Engineer: A phenylalanine on one helix is the landmark of this site, with aliphatic and charged residues spread around it. The target is a globin domain-containing protein from Pseudomonadota, and the binder is a nanobody, numbered sequentially along its chain.

Target: MIADQIVSCLEQVGDRCKDPTALVYERLFSANPEMKPLFIMDGNDAVKGQMLFQVLDGIIDFVGDRRYAETLFLSELINHDIIGVPPRVFSTFFRTIMETFRDIMGADWTAEFDQAWAQLLSDLDEMIREKAEVA

Starting nanobody: QVQLVESGGGLVQPGGRLRLSCAASGFRFFLAEMQWYRQSPGTERELVAAIPGMSSFTDYGDSVKGRFTISRDNAKTTVYLEMNSLKPEDTATYYCSATQYGRTYWGRGTQVTVSS

Predicted starting complex, target first:
């Protein structure tokens, strides 16, 4: 089940890395410098921390019961005041998360993690594409 | 069952310090965002501090920035609030809360009284 693999991955990343959030944003801005102005008001990094937490919390719901994750992600697509995110930035962000966690895990990144994250990213891209057509 | 138990409140003089603790159980602590809120009689609950899961990126209410520090110990499943330079307006019931999977859970609160 991809849910078990995603949760296991998050637990192991959390055990190994004091601040995965900082690494995610470092990777995002290094590869996508045009996104840095989207966070211009975040001088103490509070928005960055809140956004990644909400994304990870939503991802776990998404691979499980999908009780609220679609509403959460749709709300973030619509609410440009917080993050100013066009649909393609969402896909880039989700991929950046996976790549960052893969680097943190290093040799302990399993084929099962790889497959679970690939499926997750594919499903998230499909959801985002659908919502971008409506928006 | 989610449980959040605050401790460490009490009476302190202005300029003093206190450390609040919140022991947590019944959920995946390391993934949860942990928060401290406070409420004085006749007012709305207000955010004091928040610390997301898997992050050192904390948030603070404007009136406590620079004086209060939130931290967490995942091994002990405990969140802390270090309160320095306390003022009479910090007098309130302080609540620990946890947000996970779109739901927020609350502790019973601990009283902090700052009085000359």
């Amino acid at each position: 089940m991809i849910a078990d693999q995603i949760v296991s991955c998050l637990e192991q990343v959390g055990d190994r890395c004091k601040d995965p959030t900082a690494l995610v944003y470092e990777r995002l801005f290094s590869a996508n410098p045009e996104m840095k102005p989207l966070f211009i008001m975040d001088g103490n990094d509070a928005v960055k921390g809140q956004m990644l937490f909400q994304v990870l919390d939503g991802i776990i719901d998404f691979v499980g019961d999908r009780r609220y994750a679609e509403t959460l992600f749709l709300s973030e697509l619509i609410n440009h005041d917080i993050i100013g995110v066009p649909p393609r930035v969402f896909s880039t962000f989700f991929r950046t998360i996976m790549e960052t966690f893969r680097d943190i895990m290093g040799a302990d990144w399993t084929a099962e993690f790889d497959q679970a994250w690939a499926q997750l990213l594919s499903d998230l891209d499909e959801m985002i594409r659908e919502k971008a057509e409506v928006a | 069952q989610v449980q959040l138990v605050e401790s460490g409140g009490g009476l302190v003089q202005p300029g003093g310090r206190l450390r609040l603790s919140c022991a947590a159980s019944g959920f995946r602590f390391f993934l949860a965002e942990m928060q401290w809120y406070r409420q004085s009689p006749g007012t709305e609950r207000e955010l004091v501090a928040a610390i997301p899961g898997m992050s050192s990126f904390t948030d603070y209410g404007d009136s406590v920035k620079g004086r209060f520090t939130i931290s967490r110990d995942n091994a002990k499943t405990t969140v802390y609030l270090e309160m320095n330079s306390l003022k009479p307006e910090d007098t309130a019931t302080y609540y620990c809360s946890a947000t996970q999977y779109g739901r927020t859970y609350w502790g019973r609160g601990t009283q902090v009284t700052v009085s000359s």

Analyst: All structures and outcomes here are computed, not measured, and each effect comes from comparing predicted interfaces.

Engineer: What does valine in place of the binder's Thr99, in CDR3, do?

Analyst: It ranks better than the start and becomes the working design. Both residues lie against that landmark, the target's Phe53. Valine has threonine's shape with a methyl for the hydroxyl, which probably suits an aromatic neighbor better.

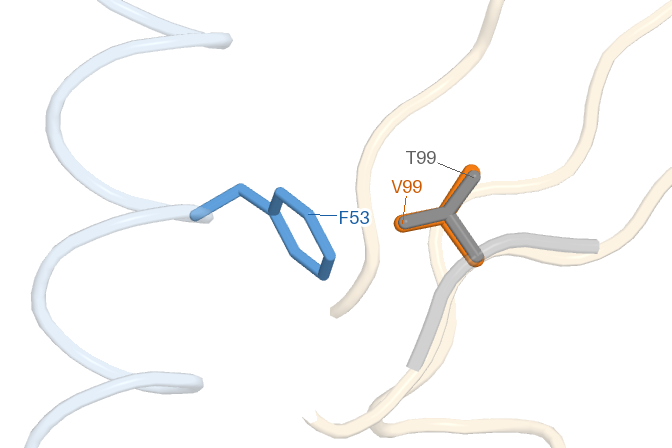
Valine in place of Thr99 beside target Phe53, with the old side chain gray, the new one orange and target residues blue. Only one of the repeated predictions is pictured each time, with dashes for its possible hydrogen bonds; the discussion ignores those that don't recur across predictions.

Engineer: And tryptophan in place of Tyr101 with proline in place of Gly102?

Analyst: The pair ranks far worse and is dropped. In the working design, both positions hydrogen-bond through their backbone to the target's Asp57, with Tyr101 also bonding to Arg67 and Gly102 to Tyr68. The variant has no reliable pose. Proline lacks a backbone NH and tryptophan is bulky, so either could be responsible.

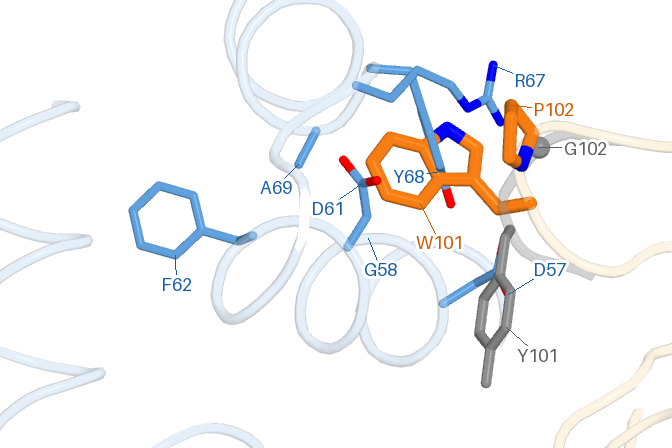
Tryptophan in place of Tyr101 and proline in place of Gly102, overlaid on the earlier pose near target Asp57, Arg67 and Tyr68.

Engineer: How about isoleucine in place of Arg103, further along CDR3?

Analyst: Computed binding goes down, so arginine stays. It rests against the target's Arg67 despite their like charges, whereas isoleucine finds no lasting partner. The binder's Tyr101 gains contact with target Tyr68, but the long arginine's packing seems to be worth more.

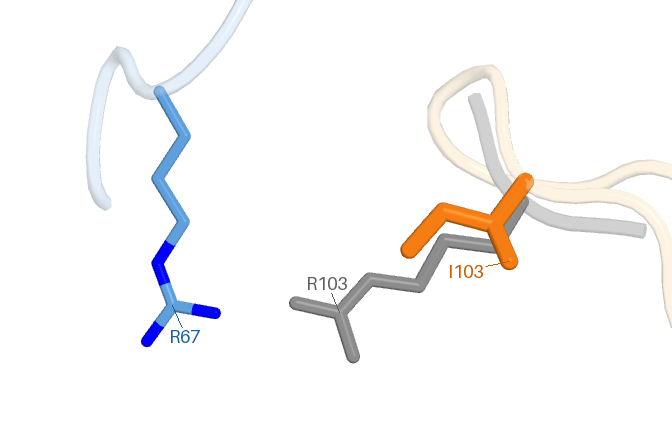
Isoleucine in place of Arg103, near target Arg67.

Engineer: In CDR2, what happens with tyrosine in place of Ser56?

Analyst: The calculation disfavors it, and serine is kept. Serine hydrogen-bonds to the target's Asp19 through both backbone and side chain, while tyrosine only grazes it. The ring probably cannot put its hydroxyl so close in, and a new contact between the binder's Phe30 and target Gly14 does not compensate.

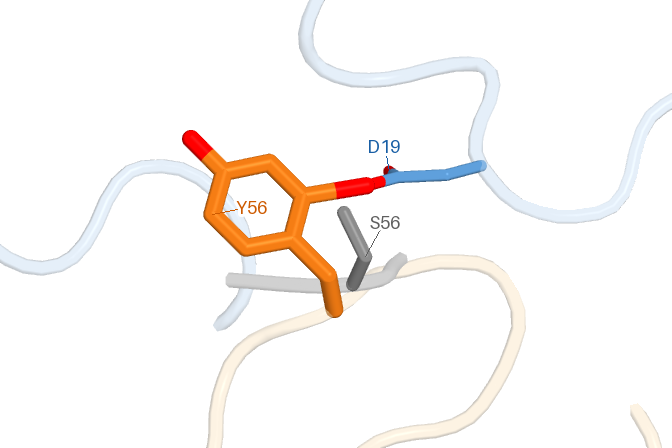
Tyrosine in place of Ser56, near target Asp19.

Engineer: Take valine in place of Asp59 together with asparagine in place of Gly102.

Analyst: The ranking is about the same, and neither is adopted. Valine touches the target's Ala46 as aspartate does. Asparagine keeps the backbone bond to target Asp57 and trades the one to Tyr68 for packing. Both may be tolerated, or their effects may cancel.

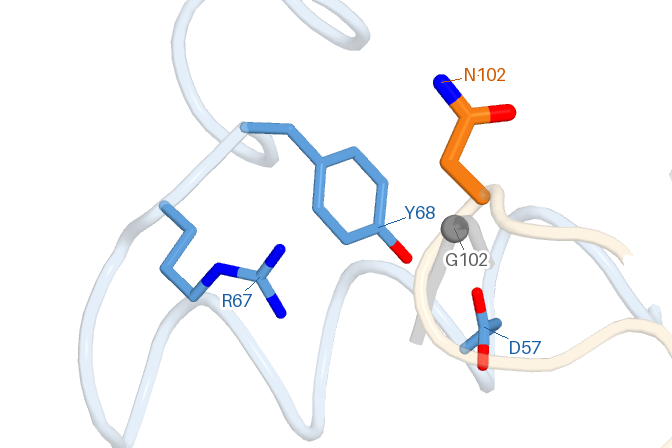
Asparagine in place of Gly102, with target Asp57, Arg67 and Tyr68.

Engineer: What about isoleucine in place of Phe57, in CDR2?

Analyst: That design ranks worse and is set aside. The binder's ring spreads across the target's Thr21, Ala22, Asp45, Lys48 and Gly49, but isoleucine reaches only Thr21. Neighboring Ser56 also loses its backbone bond to target Asp19. A broad, flat side chain appears to fill this patch and steady the loop.

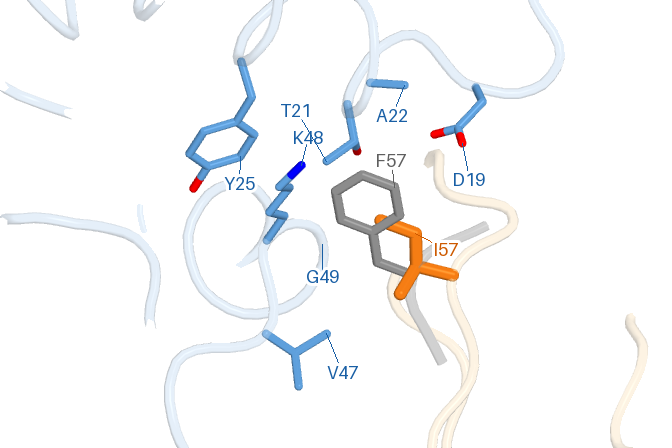
Isoleucine in place of Phe57, with target Thr21, Ala22, Lys48 and Gly49.

Engineer: And tyrosine in place of Ser55, in the same loop?

Analyst: It is strongly disfavored by the calculation, so serine remains. Serine sits against the target's Thr21, and with tyrosine the complex cannot be placed with confidence. There may be too little room for a ring.

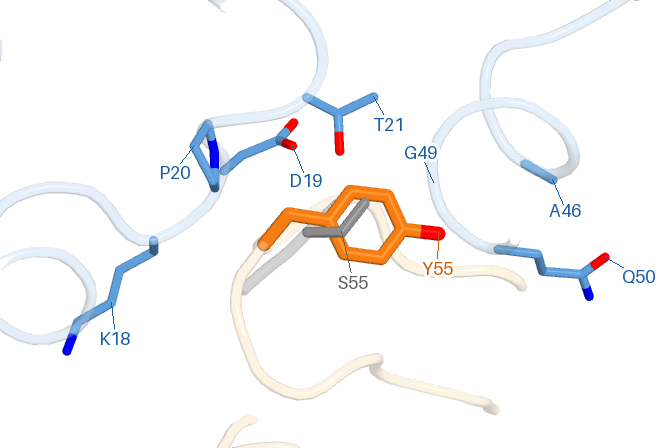
Tyrosine in place of Ser55, near target Asp19, Pro20 and Thr21.

Engineer: How does serine in place of Phe57 fare alongside glutamate in place of Arg103?

Analyst: Computed binding goes down sharply, and both are discarded. No dependable pose emerges. Serine gives up the ring that covers the patch around target Thr21 and Gly49, a likely cost given the isoleucine result. Glutamate might attract the target's Arg67, but its own effect cannot be separated here.

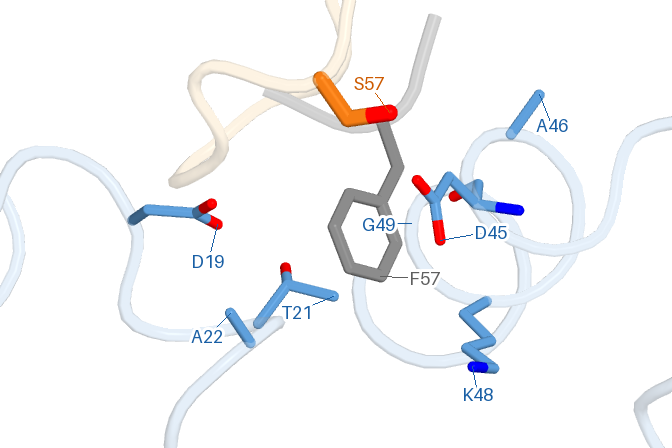
Serine in place of Phe57, with target Thr21, Ala22, Lys48 and Gly49.

Engineer: What of aspartate in place of Glu33, in CDR1, with leucine in place of Thr58, in CDR2?

Analyst: Together they rank worse, leaving the working design unchanged. Aspartate retains the hydrogen bond to target Gln50 and the contact with Phe53. Leucine, like threonine, just brushes target Asn44 and Ala46. The binder's Pro52 loses touch with Phe53, but the contacts do not show which mutation is responsible.

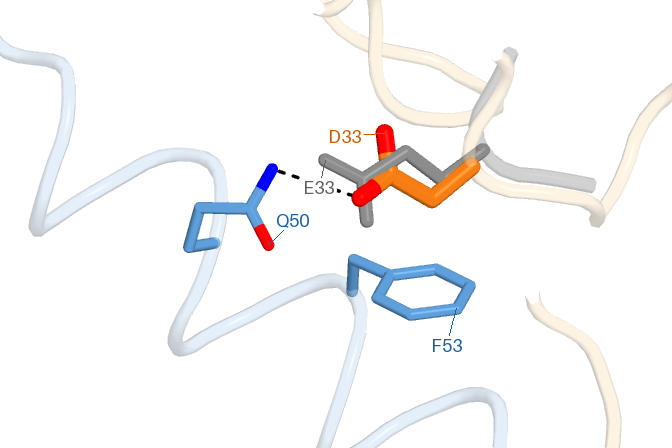
Aspartate in place of Glu33, beside target Gln50 and Phe53.

Engineer: Within CDR1, consider tyrosine in place of Arg28 and tyrosine in place of Leu31.

Analyst: This design ranks far worse and goes no further. Arg28 lies against the target's Val7 and forms a salt bridge with Glu11, while Leu31 meets target Leu10 and Ile60. The variant's pose is too uncertain to read. Losing the charge pair could matter, as could crowding.

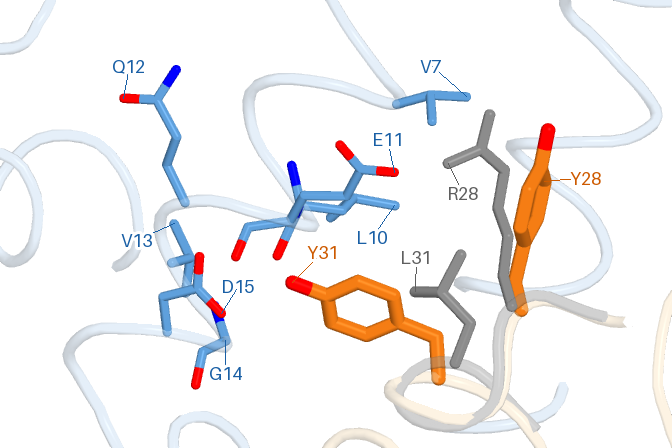
Tyrosine in place of both Arg28 and Leu31, overlaid on the earlier pose near target Val7, Leu10 and Glu11.

Engineer: And isoleucine in place of Phe30, between those positions?

Analyst: The calculation favors it, and it joins Val99 in the working design. Phenylalanine contacts the target's Leu10 and Glu11, whereas isoleucine lies along Glu11, Gly14 and Asp15. The binder's Leu31 gains Glu11 and loses Ile60. The smaller side chain may nestle better where glycine leaves the helix surface open.

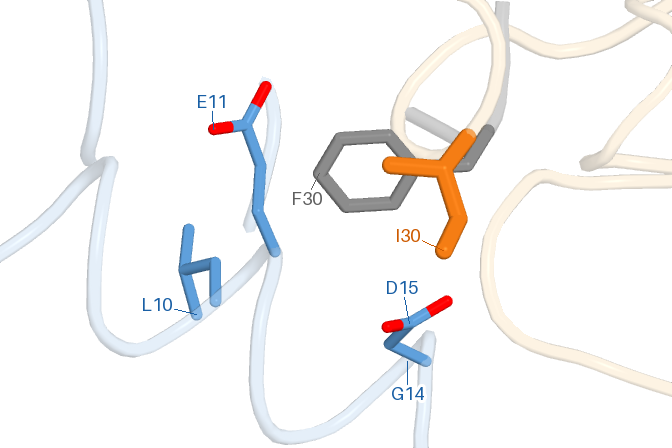
Isoleucine in place of Phe30, with target Leu10, Glu11, Gly14 and Asp15.

Engineer: What comes of methionine in place of Glu33 plus arginine in place of Tyr101?

Analyst: Computed binding goes up, and both are carried forward. Methionine exchanges the hydrogen bond to target Gln50 for packing, and still meets Phe53. Arginine preserves the backbone bonds to target Asp57 and Arg67 and the contact with Ile60. Elsewhere, the binder's Arg28 gains packing against Glu11, and Pro52 loses Phe53. Nonpolar packing may help, as may positive charge near the target's aspartates, but neither mutation can be credited alone.

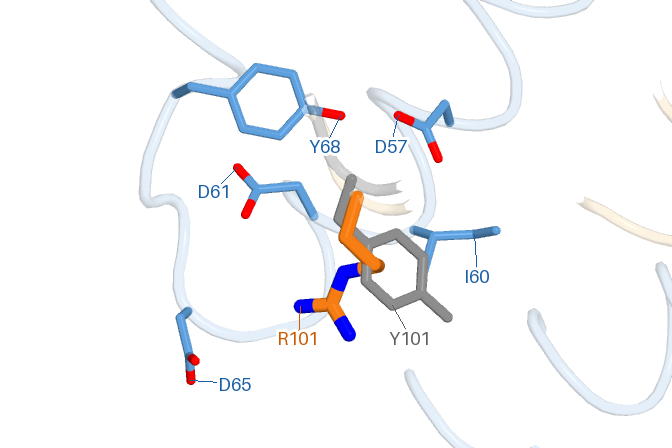
Arginine in place of Tyr101, with target Asp57, Ile60, Asp61 and Asp65.

Engineer: Back in CDR2, what does threonine in place of Met54 do?

Analyst: It ranks far worse, so methionine stays. Methionine reaches among the target's Leu10, Val13, Gly14 and Pro20, while its backbone bonds to Thr21. Threonine yields no trustworthy pose, and is probably too short and polar for this hydrophobic hollow.

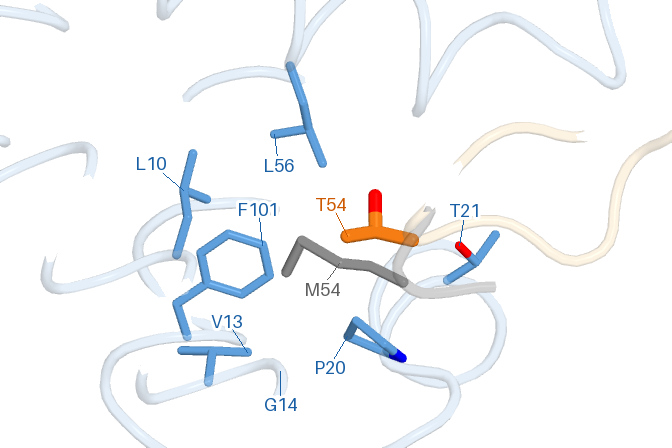
Threonine in place of Met54, with target Leu10, Val13, Gly14, Pro20 and Thr21.

Engineer: And valine in place of Met54?

Analyst: Valine is disfavored too, though less severely, and is not kept. It touches target Gly14 and Pro20 but loses Leu10, Val13 and the backbone bonding to Thr21. The binder's Ser55 now hydrogen-bonds to Thr21 instead of packing against it, Leu31 regains Ile60, and Met33 loses Gln50. Nonpolar character seems to help, but length apparently matters as well.

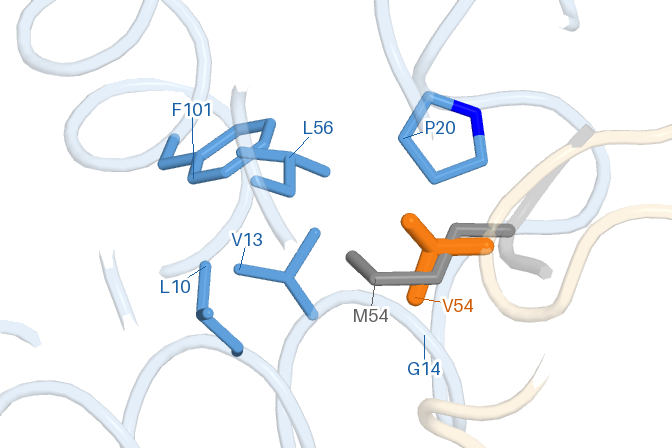
Valine in place of Met54, with target Leu10, Val13, Gly14 and Pro20.

Engineer: How about phenylalanine in place of Leu31, in CDR1?

Analyst: Computed binding is essentially unchanged, and leucine stays. The ring adds target Val7 and Ile60 to Leu10 and Glu11. However, the binder's Arg28 and Ile30 lose packing against Glu11, and Ile30 loses Asp15, so gains and losses plausibly balance.

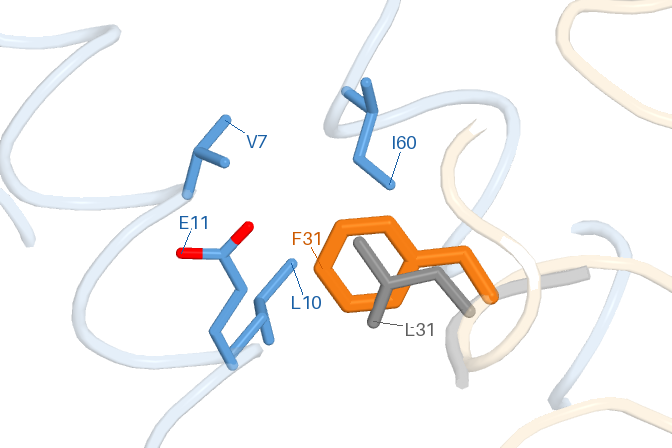
Phenylalanine in place of Leu31, with target Val7, Leu10, Glu11 and Ile60.

Engineer: What happens with leucine in place of Met33?

Analyst: The calculation has no clear preference, so methionine is retained. Both lie against the target's Gln50 and Phe53, suggesting that either medium-sized nonpolar side chain serves.

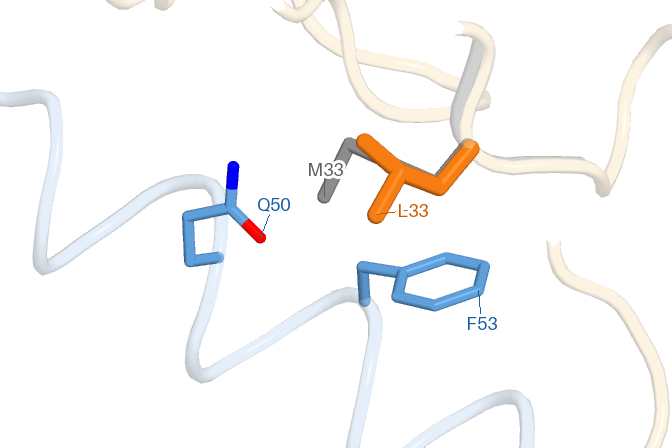
Leucine in place of Met33, beside target Gln50 and Phe53.

Engineer: And lysine in place of Arg101, in CDR3?

Analyst: It ranks about level, and arginine remains. Lysine keeps the backbone bonds to target Asp57 and Arg67 and the packing against Ile60. Arginine's particular charged tip therefore seems unnecessary.

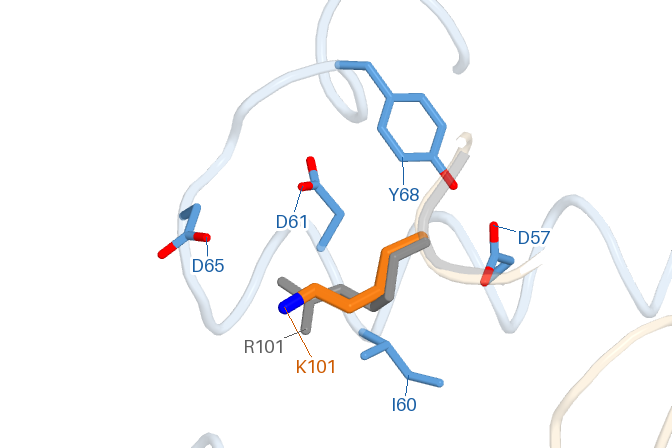
Lysine in place of Arg101, with target Asp57, Ile60, Asp61 and Asp65.

Engineer: Which design comes out best overall?

Analyst: The one carrying Ile30, Met33, Val99 and Arg101. It ranks far better than the start and has a confidently predicted interface, though whether it really binds is unknown.

Final nanobody: QVQLVESGGGLVQPGGRLRLSCAASGFRFILAMMQWYRQSPGTERELVAAIPGMSSFTDYGDSVKGRFTISRDNAKTTVYLEMNSLKPEDTATYYCSAVQRGRTYWGRGTQVTVSS

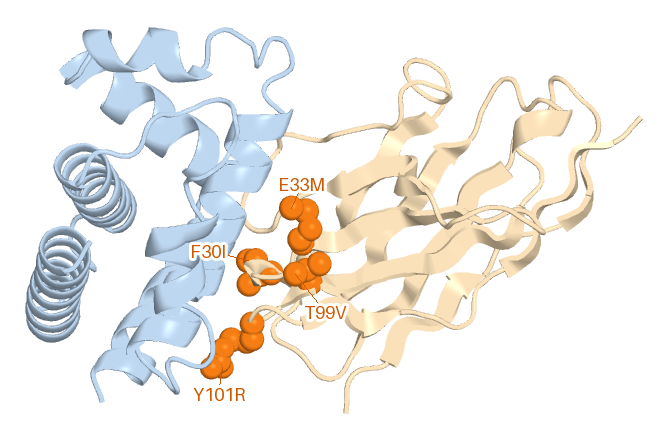
The final complex, with the target pale blue, the binder pale orange and side chains that differ from the start as orange spheres.

Engineer: So what does this target want from a binder?

Analyst: The predictions favor a CDR2 with long, nonpolar Met54 reaching toward target Leu10 and Val13, and aromatic Phe57 covering the patch around Thr21 and Gly49. Between them, the small serines at 55 and 56 fit against target Thr21 and Asp19.

Beside the target's Phe53, they favor valine at binder position 99, with methionine or leucine serving equally at 33. In CDR1, isoleucine at 30 suits the helix around target Gly14, position 31 accepts leucine or phenylalanine, and Arg28 supplies a salt bridge to Glu11. CDR3 holds target Asp57, Arg67 and Tyr68 through the backbone at 101 and 102, with arginine or lysine alike at 101 and arginine preferred to isoleucine at 103.

The calculation argues against shortening 54, removing the ring at 57, or putting tyrosine at 55 or 56. It also disfavors tryptophan at 101 with proline at 102, tyrosines at both 28 and 31, and aspartate at 33 with leucine at 58, although those warnings apply only to the pairs.